The site on BamB, a bacterial outer membrane protein assembly factor, posed a problem of mixed chemistry. A binder had to cover a nonpolar patch of proline, isoleucine and aromatic side chains while accommodating polar loops that carried both acidic and basic residues. All structures and binding effects described here were predicted by computation, and none was measured.

Target sequence: MKLFRMMFLGLFFSTALITQVSAAPIEDYDFQQERMKLTPDSVMVISTFDSEDHVTAYTYAGVRLWNAPFHAKILSWQIAGDFVFIFSKDRKGTKTYITCLNRHTGAPIWQKP

Starting antibody Fv: VH: EVQLVQSGAEVKKPGSSVKVSCKASGGTSDNNDISWVRQAPGQGLEWMGGIYAINGTTNYAQKFQGRVTITADESTSTAYMELSSLRSEDTAVYYCAREVFDEYDGGWYLDSWGQGTLVTVSS VL: NFMLTQPHSVSESPGKTVTISCTRSSGSISKLSIYWYQQRPGSAPTTVIYRGNQRPSGVPDRFSGSIDSSSNSASLTISGLKTEDEADYYCQSYRMRTDKWVFGGGTKLTVL

The predicted pose of the binder on its target:
């Protein structure tokens, strides 16, 4: 994945450092860490567009393997073996769900409240 | 147990399409993952594809990619399989079956089958 | 990408035991979950073995399943054969990496 540049790596030069420091709070760093995970053969990314969260898998060469849209806000996620577990809440924010995906294809295996 | 009831037999001409329905009732689940499996006369079972109830995601066997469309209507608990550009070799009994994920072994199996729908393709 | 191969037919006398094999073409059978279906003539298939060696309600305990790593095969064993056991039998598995289902070619059991 060539998309994630090291926005927090290294020190900026003096002029750029002053203007850039206020734009990169710890909240952005934690958000970015939760949005990308690696497996031995893939890069998985959570992105938000069109008011939907998506889980997308790529090869390390950047070829998209699959994309799974969620009509929900993803709160956290974990990858284990052949599975991806997505903890999310509905659009109203009143119900939470755990969804299990096939890690290789993005197919939904089960969902539980 | 879930019960699956399919639409009746159909006779079709080559080049046309067929749409078979599969209505689910009973059981402990309101949402059902459905596979479609066909069987030509005197032949074995051939998996065509399936649909996941959670989000309507479909998967198709490569042989049928581009000719098969599987859909579901949650309000009626009914799945549909449409096969287009029919040929004589598409003459078969078409089954729907409920997909179940085996949480103990990590596989998928079929636990309930519809009665089958004979589709005959002839001139 | 693998296939499941079954013998085309087997036969045995009532009261005896028969074994129907299901051989994996590539990769280890022990990495798969194998499920078994019975199809009597003119009827839809029914599940006879799932979750390793479990049987749905109504399937007699004389039906059992096993895995043999040395032959790279799964087996359906039917003891105390009855004439009502005459049917076609299919093994099935699932390819996790492609989300695709795999059926064996089927075995016709004749009870003589």
């Amino acid at each position: 994945m060539k998309l994630f540049r090291m926005m927090f790596l290294g020190l900026f030069f003096s002029t750029a450092l002053i203007t850039q420091v206020s734009a990169a709070p710890i909240e952005d760093y934690d958000f970015q860490q939760e949005r990308m995970k690696l497996t031995p053969d893939s890069v998985m990314v959570i992105s938000t567009f069109d008011s939907e969260d998506h889980v997308t898998a790529y090869t390390y060469a950047g070829v998209r393997l699959w994309n799974a849209p969620f009509h929900a806000k993803i709160l956290s996620w974990q990858i284990a073996g052949d599975f991806v577990f997505i903890f999310s809440k509905d659009r109203k924010g009143t119900k939470t769900y755990i969804t299990c995906l096939n890690r290789h294809t993005g197919a939904p295996i089960w969902q539980k409240p | 147990e879930v019960q699956l009831v399919q639409s009746g037999a159909e006779v079709k001409k080559p080049g046309s399409s067929v749409k078979v329905s599969c209505k689910a009732s009973g059981g402990t689940s309101d949402n059902n993952d459905i596979s479609w499996v066909r069987q030509a006369p005197g032949q074995g079972l051939e998996w065509m594809g399936g649909i996941y109830a959670i989000n309507g995601t479909t998967n198709y066997a490569q042989k049928f990619q581009g000719r098969v469309t599987i859909t579901a209507d949650e309000s009626t608990s009914t799945a549909y399989m449409e096969l287009s550009s029919l040929r004589s070799e598409d003459t078969a009994v078409y089954y729907c079956a409920r997909e179940v994920f085996d949480e103990y072994d990590g596989g998928w199996y079929l636990d309930s089958w519809g009665q089958g729908t004979l589709v005959t393709v002839s001139s | 990408n693998f296939m499941l191969t079954q013998p085309h037919s087997v036969s045995e006398s009532p009261g005896k035991t028969v074994t129907i094999s299901c051989t994996r073409s590539s990769g280890s059978i022990s990495k798969l979950s194998i499920y078994w279906y019975q199809q009597r003539p003119g009827s839809a298939p029914t599940t006879v073995i799932y979750r390793g060696n479990q049987r749905p309600s109504g399937v007699p305990d004389r039906f059992s399943g096993s895995i043999d790593s040395s032959s790279n095969s799964a087996s359906l064993t039917i003891s105390g054969l009855k004439t009502e056991d005459e049917a076609d039998y299919y093994c099935q598995s699932y390819r996790m990496r492609t989300d695709k289902w795999v059926f064996g070619g089927g075995t016709k059991l004749t009870v003589l």

Residues are numbered sequentially along each chain, not by an antibody scheme. In the starting model, CDR-H2 gathered around target P108, CDR-H3 reached target F83, I109, W110 and K112, and CDR-L3 met the loops around target N102.

## Mutant 1: a histidine and two charge changes

This mutant combined heavy-chain I to H at position 54 and E to K at position 103 with light-chain R to N at position 97. It underperformed the starting design in silico by a wide margin.

Heavy-chain I54 had rested on target P108, W110 and Q111, while salt bridges joined heavy-chain E103 to target K112 and light-chain R97 to target D41. The mutant could not be placed reliably. Lysine may have repelled target K112, but the other two mutations could equally have contributed.

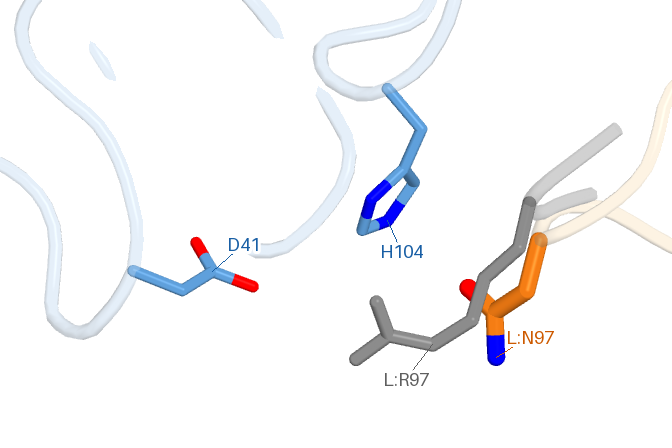
Light-chain R to N at position 97, overlaid on the parent pose, with the old side chain gray, the new one orange, and target D41 and H104 blue. Dashes in these pictures mark polar contacts in a single prediction; the discussion ignores those that don't recur across predictions.

## Mutant 2: polar exchanges in CDR-H2

Heavy-chain N to S at position 55 and T to N at position 57 produced a mutant that greatly underperformed in silico.

Both original residues had touched target P108, and no dependable binding geometry emerged for their replacements. A proline ring offers no hydrogen-bonding groups, so shortening one side chain and removing the other's methyl group probably sacrificed packing without compensation.

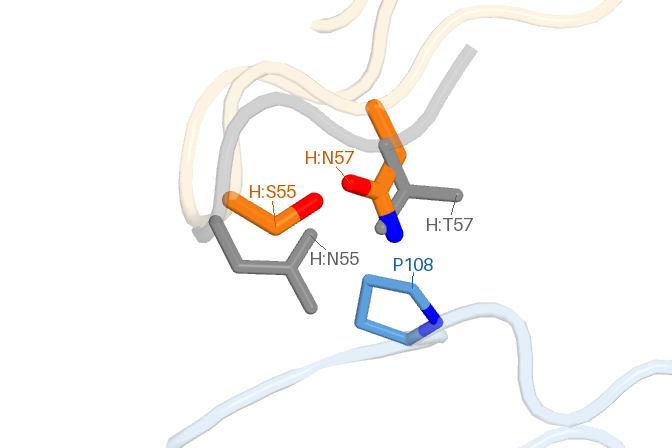
Heavy-chain T to N at position 57 and N to S at position 55, beside target P108.

## Mutant 3: both CDR3 loops

Heavy-chain F to N at position 101 came with light-chain R to S at position 97 and T to I at position 98. The combination underperformed in silico.

Heavy-chain F101 had covered target F83, I109 and W110. Light-chain R97 had engaged target D41 and H104, whereas light-chain T98 only grazed target T105. The new contacts were uncertain, but a small amide seemed a poor substitute for a ring among nonpolar neighbours.

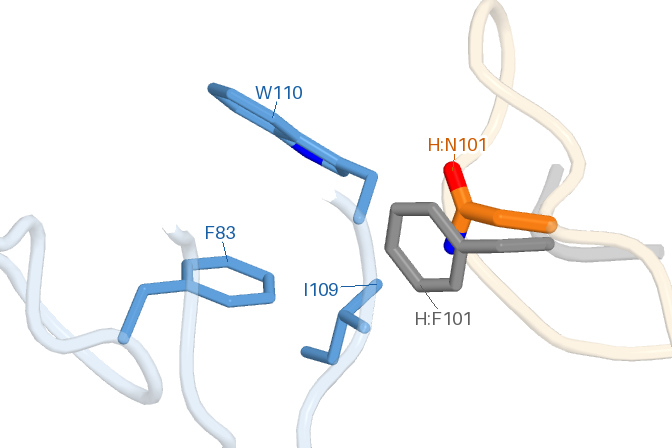
Heavy-chain F to N at position 101, overlaid on the parent pose near target F83, I109 and W110.

## Mutant 4: related side chains in CDR-H3

With heavy-chain F to M at position 101 and E to D at position 103, the design underperformed severely in silico.

Its position on the target was unresolved. Methionine kept the nonpolar character but lacked the flat face that had met target F83, I109 and W110. Aspartate kept the charge but had less reach toward target K112. Shape or length may therefore have mattered beyond chemical class.

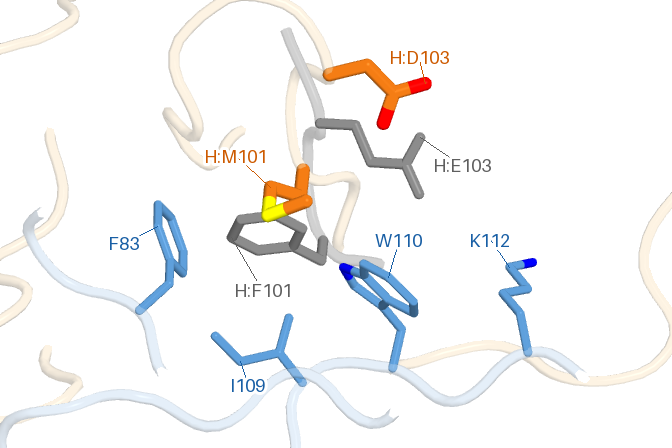
Heavy-chain F to M at position 101 and E to D at position 103, with target F83, I109, W110 and K112.

## Mutant 5: leucine and phenylalanine in CDR-H2

Heavy-chain I to L at position 54 was paired with T to F at position 57. This mutant outperformed the starting design in silico and became the parent sequence.

Heavy-chain L54 kept target P108 and Q111 but lost target W110. Heavy-chain F57 reached target A107 as well as P108, which threonine had already touched. An aromatic face suits proline and alanine, so broader nonpolar coverage was a plausible explanation, although the two mutations were not separated.

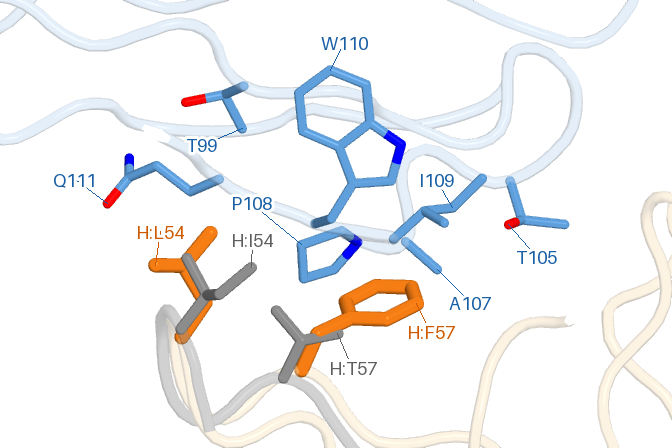
Heavy-chain I to L at position 54 and T to F at position 57, near target A107, P108, W110 and Q111.

## Mutant 6: charge reversal in CDR-L3

Light-chain R to E at position 97 and T to L at position 98 left the mutant underperforming the new parent sequence badly in silico.

The arginine had paired with target D41 and lain against target H104, while the threonine had skimmed target T105. No trustworthy arrangement was found afterward. Glutamate would have turned an attraction to target D41 into a repulsion, a likely part of the penalty.

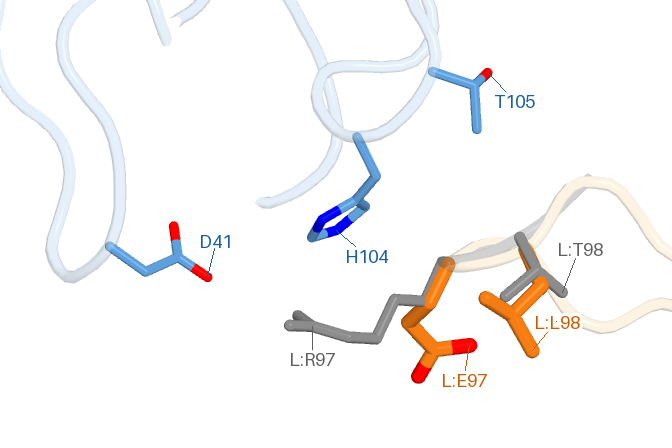
Light-chain R to E at position 97 and T to L at position 98, overlaid on the parent pose with target D41, H104 and T105.

## Mutant 7: nonpolar exchanges in both chains

The heavy-chain reversion L to I at position 54 accompanied light-chain M to L at position 96. In silico, the pair underperformed by a large margin.

Heavy-chain L54 had contacted target P108 and Q111. Light-chain M96 had fitted against target D82, F83 and N102, with a backbone hydrogen bond to the last. The mutant's placement was uncertain. Because the starting design had tolerated the isoleucine, suspicion fell on branched leucine fitting less well than flexible methionine.

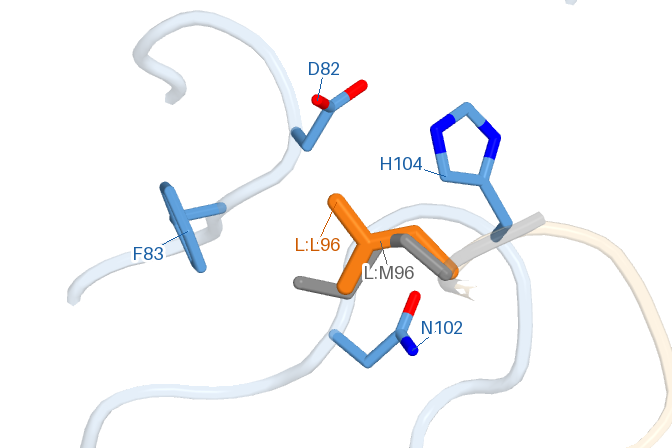
Light-chain M to L at position 96, among target D82, F83, N102 and H104.

## Mutant 8: aromatic to aliphatic

A mutant carrying heavy-chain F to L at position 57 and W to V at position 108 sharply underperformed in silico.

The phenylalanine had covered target A107 and P108, and the tryptophan had leaned on target I109. No reliable complex was predicted. Both replacements remained hydrophobic, which suggested that reach or a flat surface mattered at one or both positions.

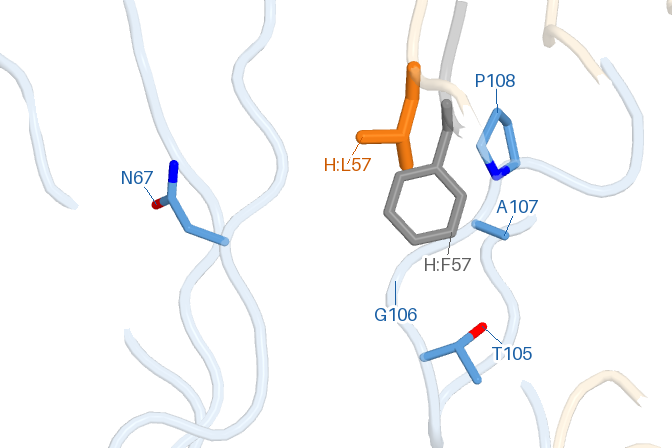
Heavy-chain F to L at position 57, with target N67, T105, G106, A107 and P108.

## Mutant 9: two histidines and a lysine

Heavy-chain Y to H at position 52 and F to K at position 101 joined light-chain R to H at position 97. Together they underperformed heavily in silico.

Heavy-chain Y52 had lain over target A107 and P108, heavy-chain F101 on the nonpolar patch, and light-chain R97 against target D41 and H104. New contacts could not be assigned. Burying lysine would probably have been costly, and each histidine was shorter than the residue it replaced.

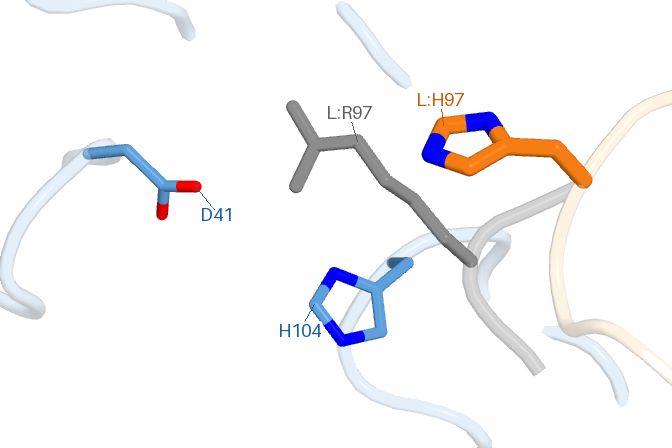
Light-chain R to H at position 97, overlaid on the parent pose beside target D41 and H104.

## Mutant 10: CDR-H3 and CDR-L1

Heavy-chain E to M at position 99 and light-chain I to S at position 29 outperformed the parent sequence in silico, and both were carried forward.

Neither position made a persistent target contact before or after, so contacts did not explain the gain. An indirect effect on loop shape was possible.

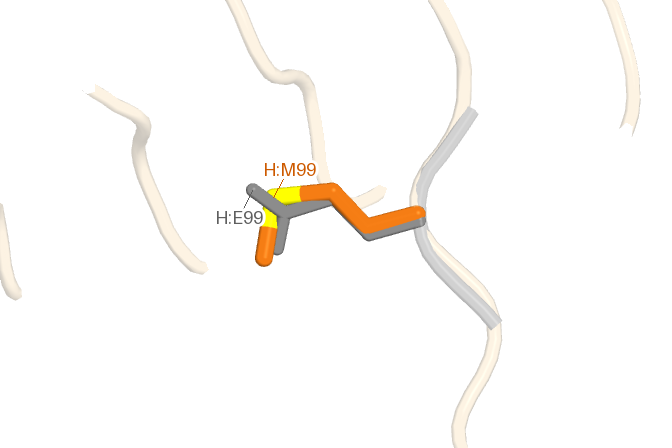
Heavy-chain E to M at position 99, with no target residue close enough to draw.

## Mutant 11: two phenylalanines and an asparagine

The mutations were heavy-chain W to F at position 108 and L to F at position 110, plus light-chain S to N at position 33. The mutant outperformed in silico, and all three entered the parent sequence.

Heavy-chain F108 preserved the contact with target I109, so a smaller ring apparently sufficed. The other two positions had no lasting target contact in either form. Heavy-chain F101 also recovered a contact with target W110 that had lapsed since the start, perhaps because CDR-H3 settled differently. No single mutation could be credited.

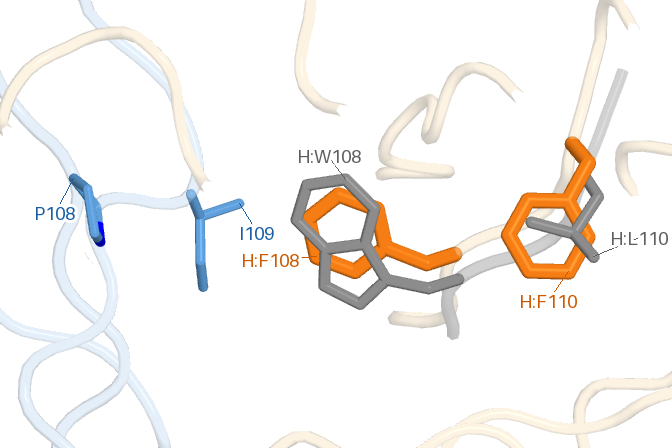
Heavy-chain W to F at position 108 and L to F at position 110, with target P108 and I109.

## Mutant 12: CDR-H2 reversions with a CDR-L2 mutation

Heavy-chain L to I at position 54 and F to T at position 57, together with light-chain Q to K at position 54, underperformed the parent sequence in silico.

Heavy-chain F57 had by now spread across target T105, G106, A107 and P108, of which threonine reached only P108. Heavy-chain I54 regained target W110, and heavy-chain E103 re-formed its salt bridge to target K112, but these apparently did not offset the lost coverage. Light-chain position 54 made no steady contact with either side chain.

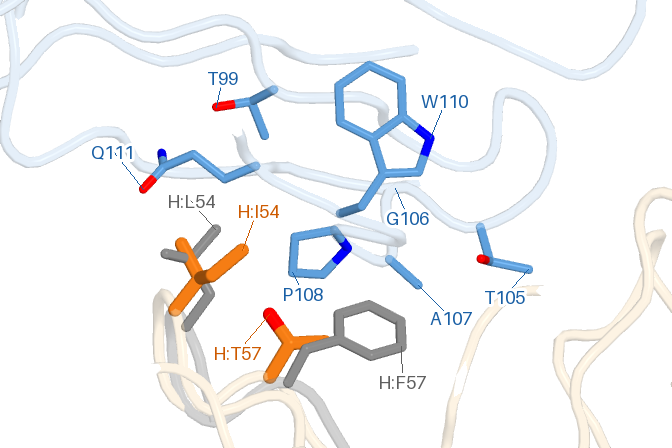
Heavy-chain L to I at position 54 and F to T at position 57, near target T105 through P108, W110 and Q111.

## Mutant 13: two tyrosines and a methionine

Heavy-chain Y to D at position 52 was combined with light-chain Y to R at position 94 and M to V at position 96. The result underperformed drastically in silico.

Heavy-chain Y52 had covered target A107 and P108, light-chain Y94 had hydrogen-bonded to target N102, and light-chain M96 had nestled against target D82 and F83. The mutant had no well-defined placement. Putting charge beside nonpolar surface, disturbing the hydrogen bond and shortening the methionine were all plausible costs.

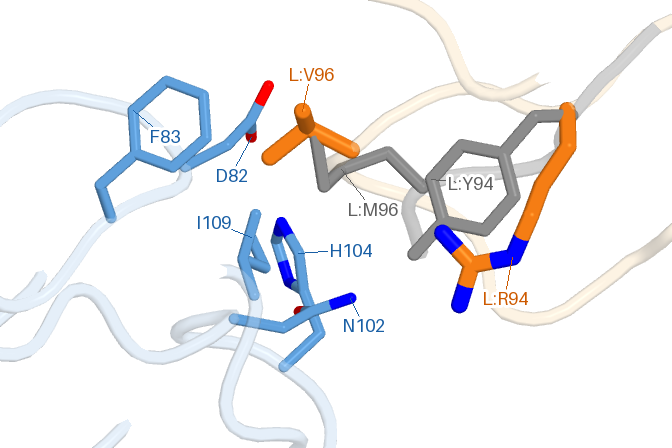
Light-chain M to V at position 96 and Y to R at position 94, overlaid on the parent pose with target D82, F83, N102, H104 and I109.

## Mutant 14: smaller residues in both CDR3 loops

After heavy-chain F to V at position 101 and light-chain R to S at position 97, the design greatly underperformed in silico.

Valine kept target W110 but lost target F83 and I109. Serine only brushed target H104 and T105, whereas arginine had rested against that histidine, despite lying near the like charge of target R103. Light-chain D99 picked up target A107, apparently too little to compensate for the shorter side chains.

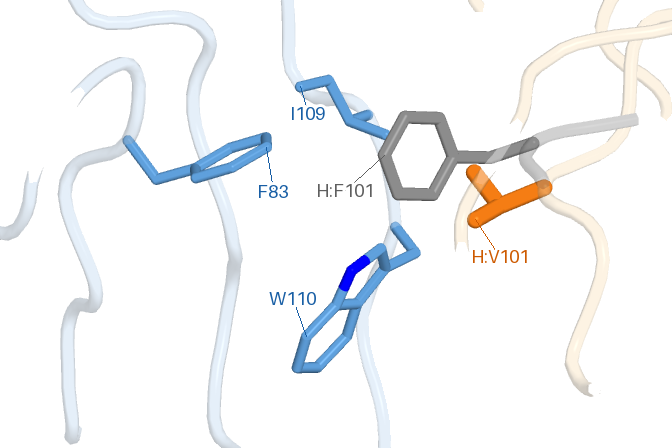
Heavy-chain F to V at position 101, facing target F83, I109 and W110.

## Mutant 15: an isoleucine and an aspartate

This mutant carried heavy-chain F to I at position 108 and light-chain M to D at position 96. It underperformed the parent sequence steeply in silico.

The phenylalanine had met target I109 and the methionine target D82 and F83, but their replacements could not be located with confidence. Aspartate may have been repelled by target D82. Isoleucine, like valine earlier, removed the ring at heavy-chain position 108, though neither was tested alone.

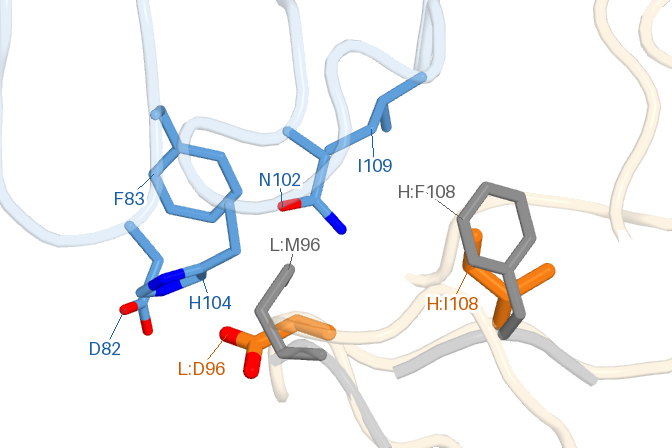
Light-chain M to D at position 96 and heavy-chain F to I at position 108, overlaid on the parent pose with target D82, F83, N102, H104 and I109.

## Mutant 16: CDR-H2 reversions with a CDR-H3 mutation

Three heavy-chain mutations, L to I at position 54, F to T at position 57 and Y to E at position 104, gave a mutant that underperformed in silico.

Threonine again touched only target P108, and isoleucine held target Q111 while losing P108. Heavy-chain position 104 had no stable contact before or after. The salt bridge from heavy-chain E103 to target K112 returned, again suggesting that it could not replace broad CDR-H2 packing.

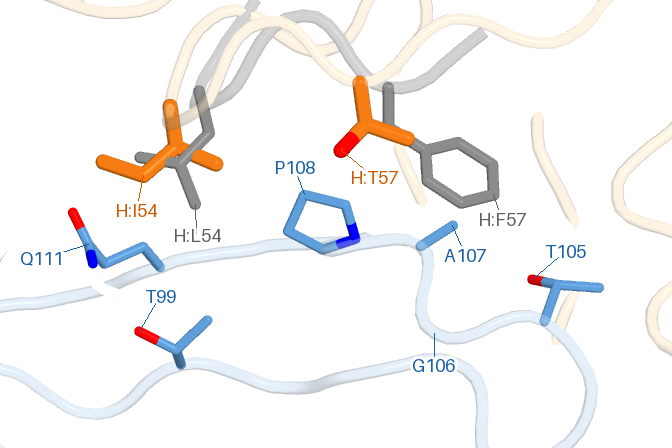
Heavy-chain F to T at position 57 and L to I at position 54, near target T99, T105 through P108, and Q111.

## The resulting design and the target's preferences

Mutant 11 was the best overall and far outperformed the starting design in silico, with a confidently predicted interface. It carried heavy-chain L54, F57, M99, F108 and F110, and light-chain S29 and N33.

Final sequence: VH: EVQLVQSGAEVKKPGSSVKVSCKASGGTSDNNDISWVRQAPGQGLEWMGGIYALNGFTNYAQKFQGRVTITADESTSTAYMELSSLRSEDTAVYYCARMVFDEYDGGFYFDSWGQGTLVTVSS VL: NFMLTQPHSVSESPGKTVTISCTRSSGSSSKLNIYWYQQRPGSAPTTVIYRGNQRPSGVPDRFSGSIDSSSNSASLTISGLKTEDEADYYCQSYRMRTDKWVFGGGTKLTVL

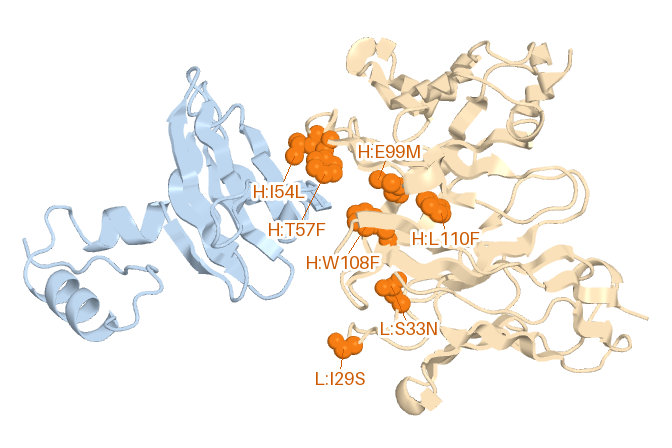
The whole final complex, with the target pale blue, the binder pale orange and the side chains that differ from the start as orange spheres.

The predictions favored broad, largely aromatic coverage of the nonpolar patch. Heavy-chain Y52, L54, N55 and F57 surrounded target P108, with the phenylalanine extending along the loop to target T105. Heavy-chain F101 spanned target F83, I109 and W110, and a ring at heavy-chain position 108 met target I109.

At the polar edge, they favored light-chain Y94 to hydrogen-bond with target N102, flexible light-chain M96 against target D82 and F83, and long light-chain R97 against target H104. Light-chain D99 touched target T105 but was never varied. Neither starting salt bridge survived in the final model, so packing appeared to matter more than charge pairing.

Because every mutant combined mutations, these preferences remained inferences. The predictions argued against replacing interface rings with aliphatic or polar residues, placing charge on the nonpolar patch, shortening or branching light-chain M96 and R97, and bringing acidic side chains toward target D41 or D82.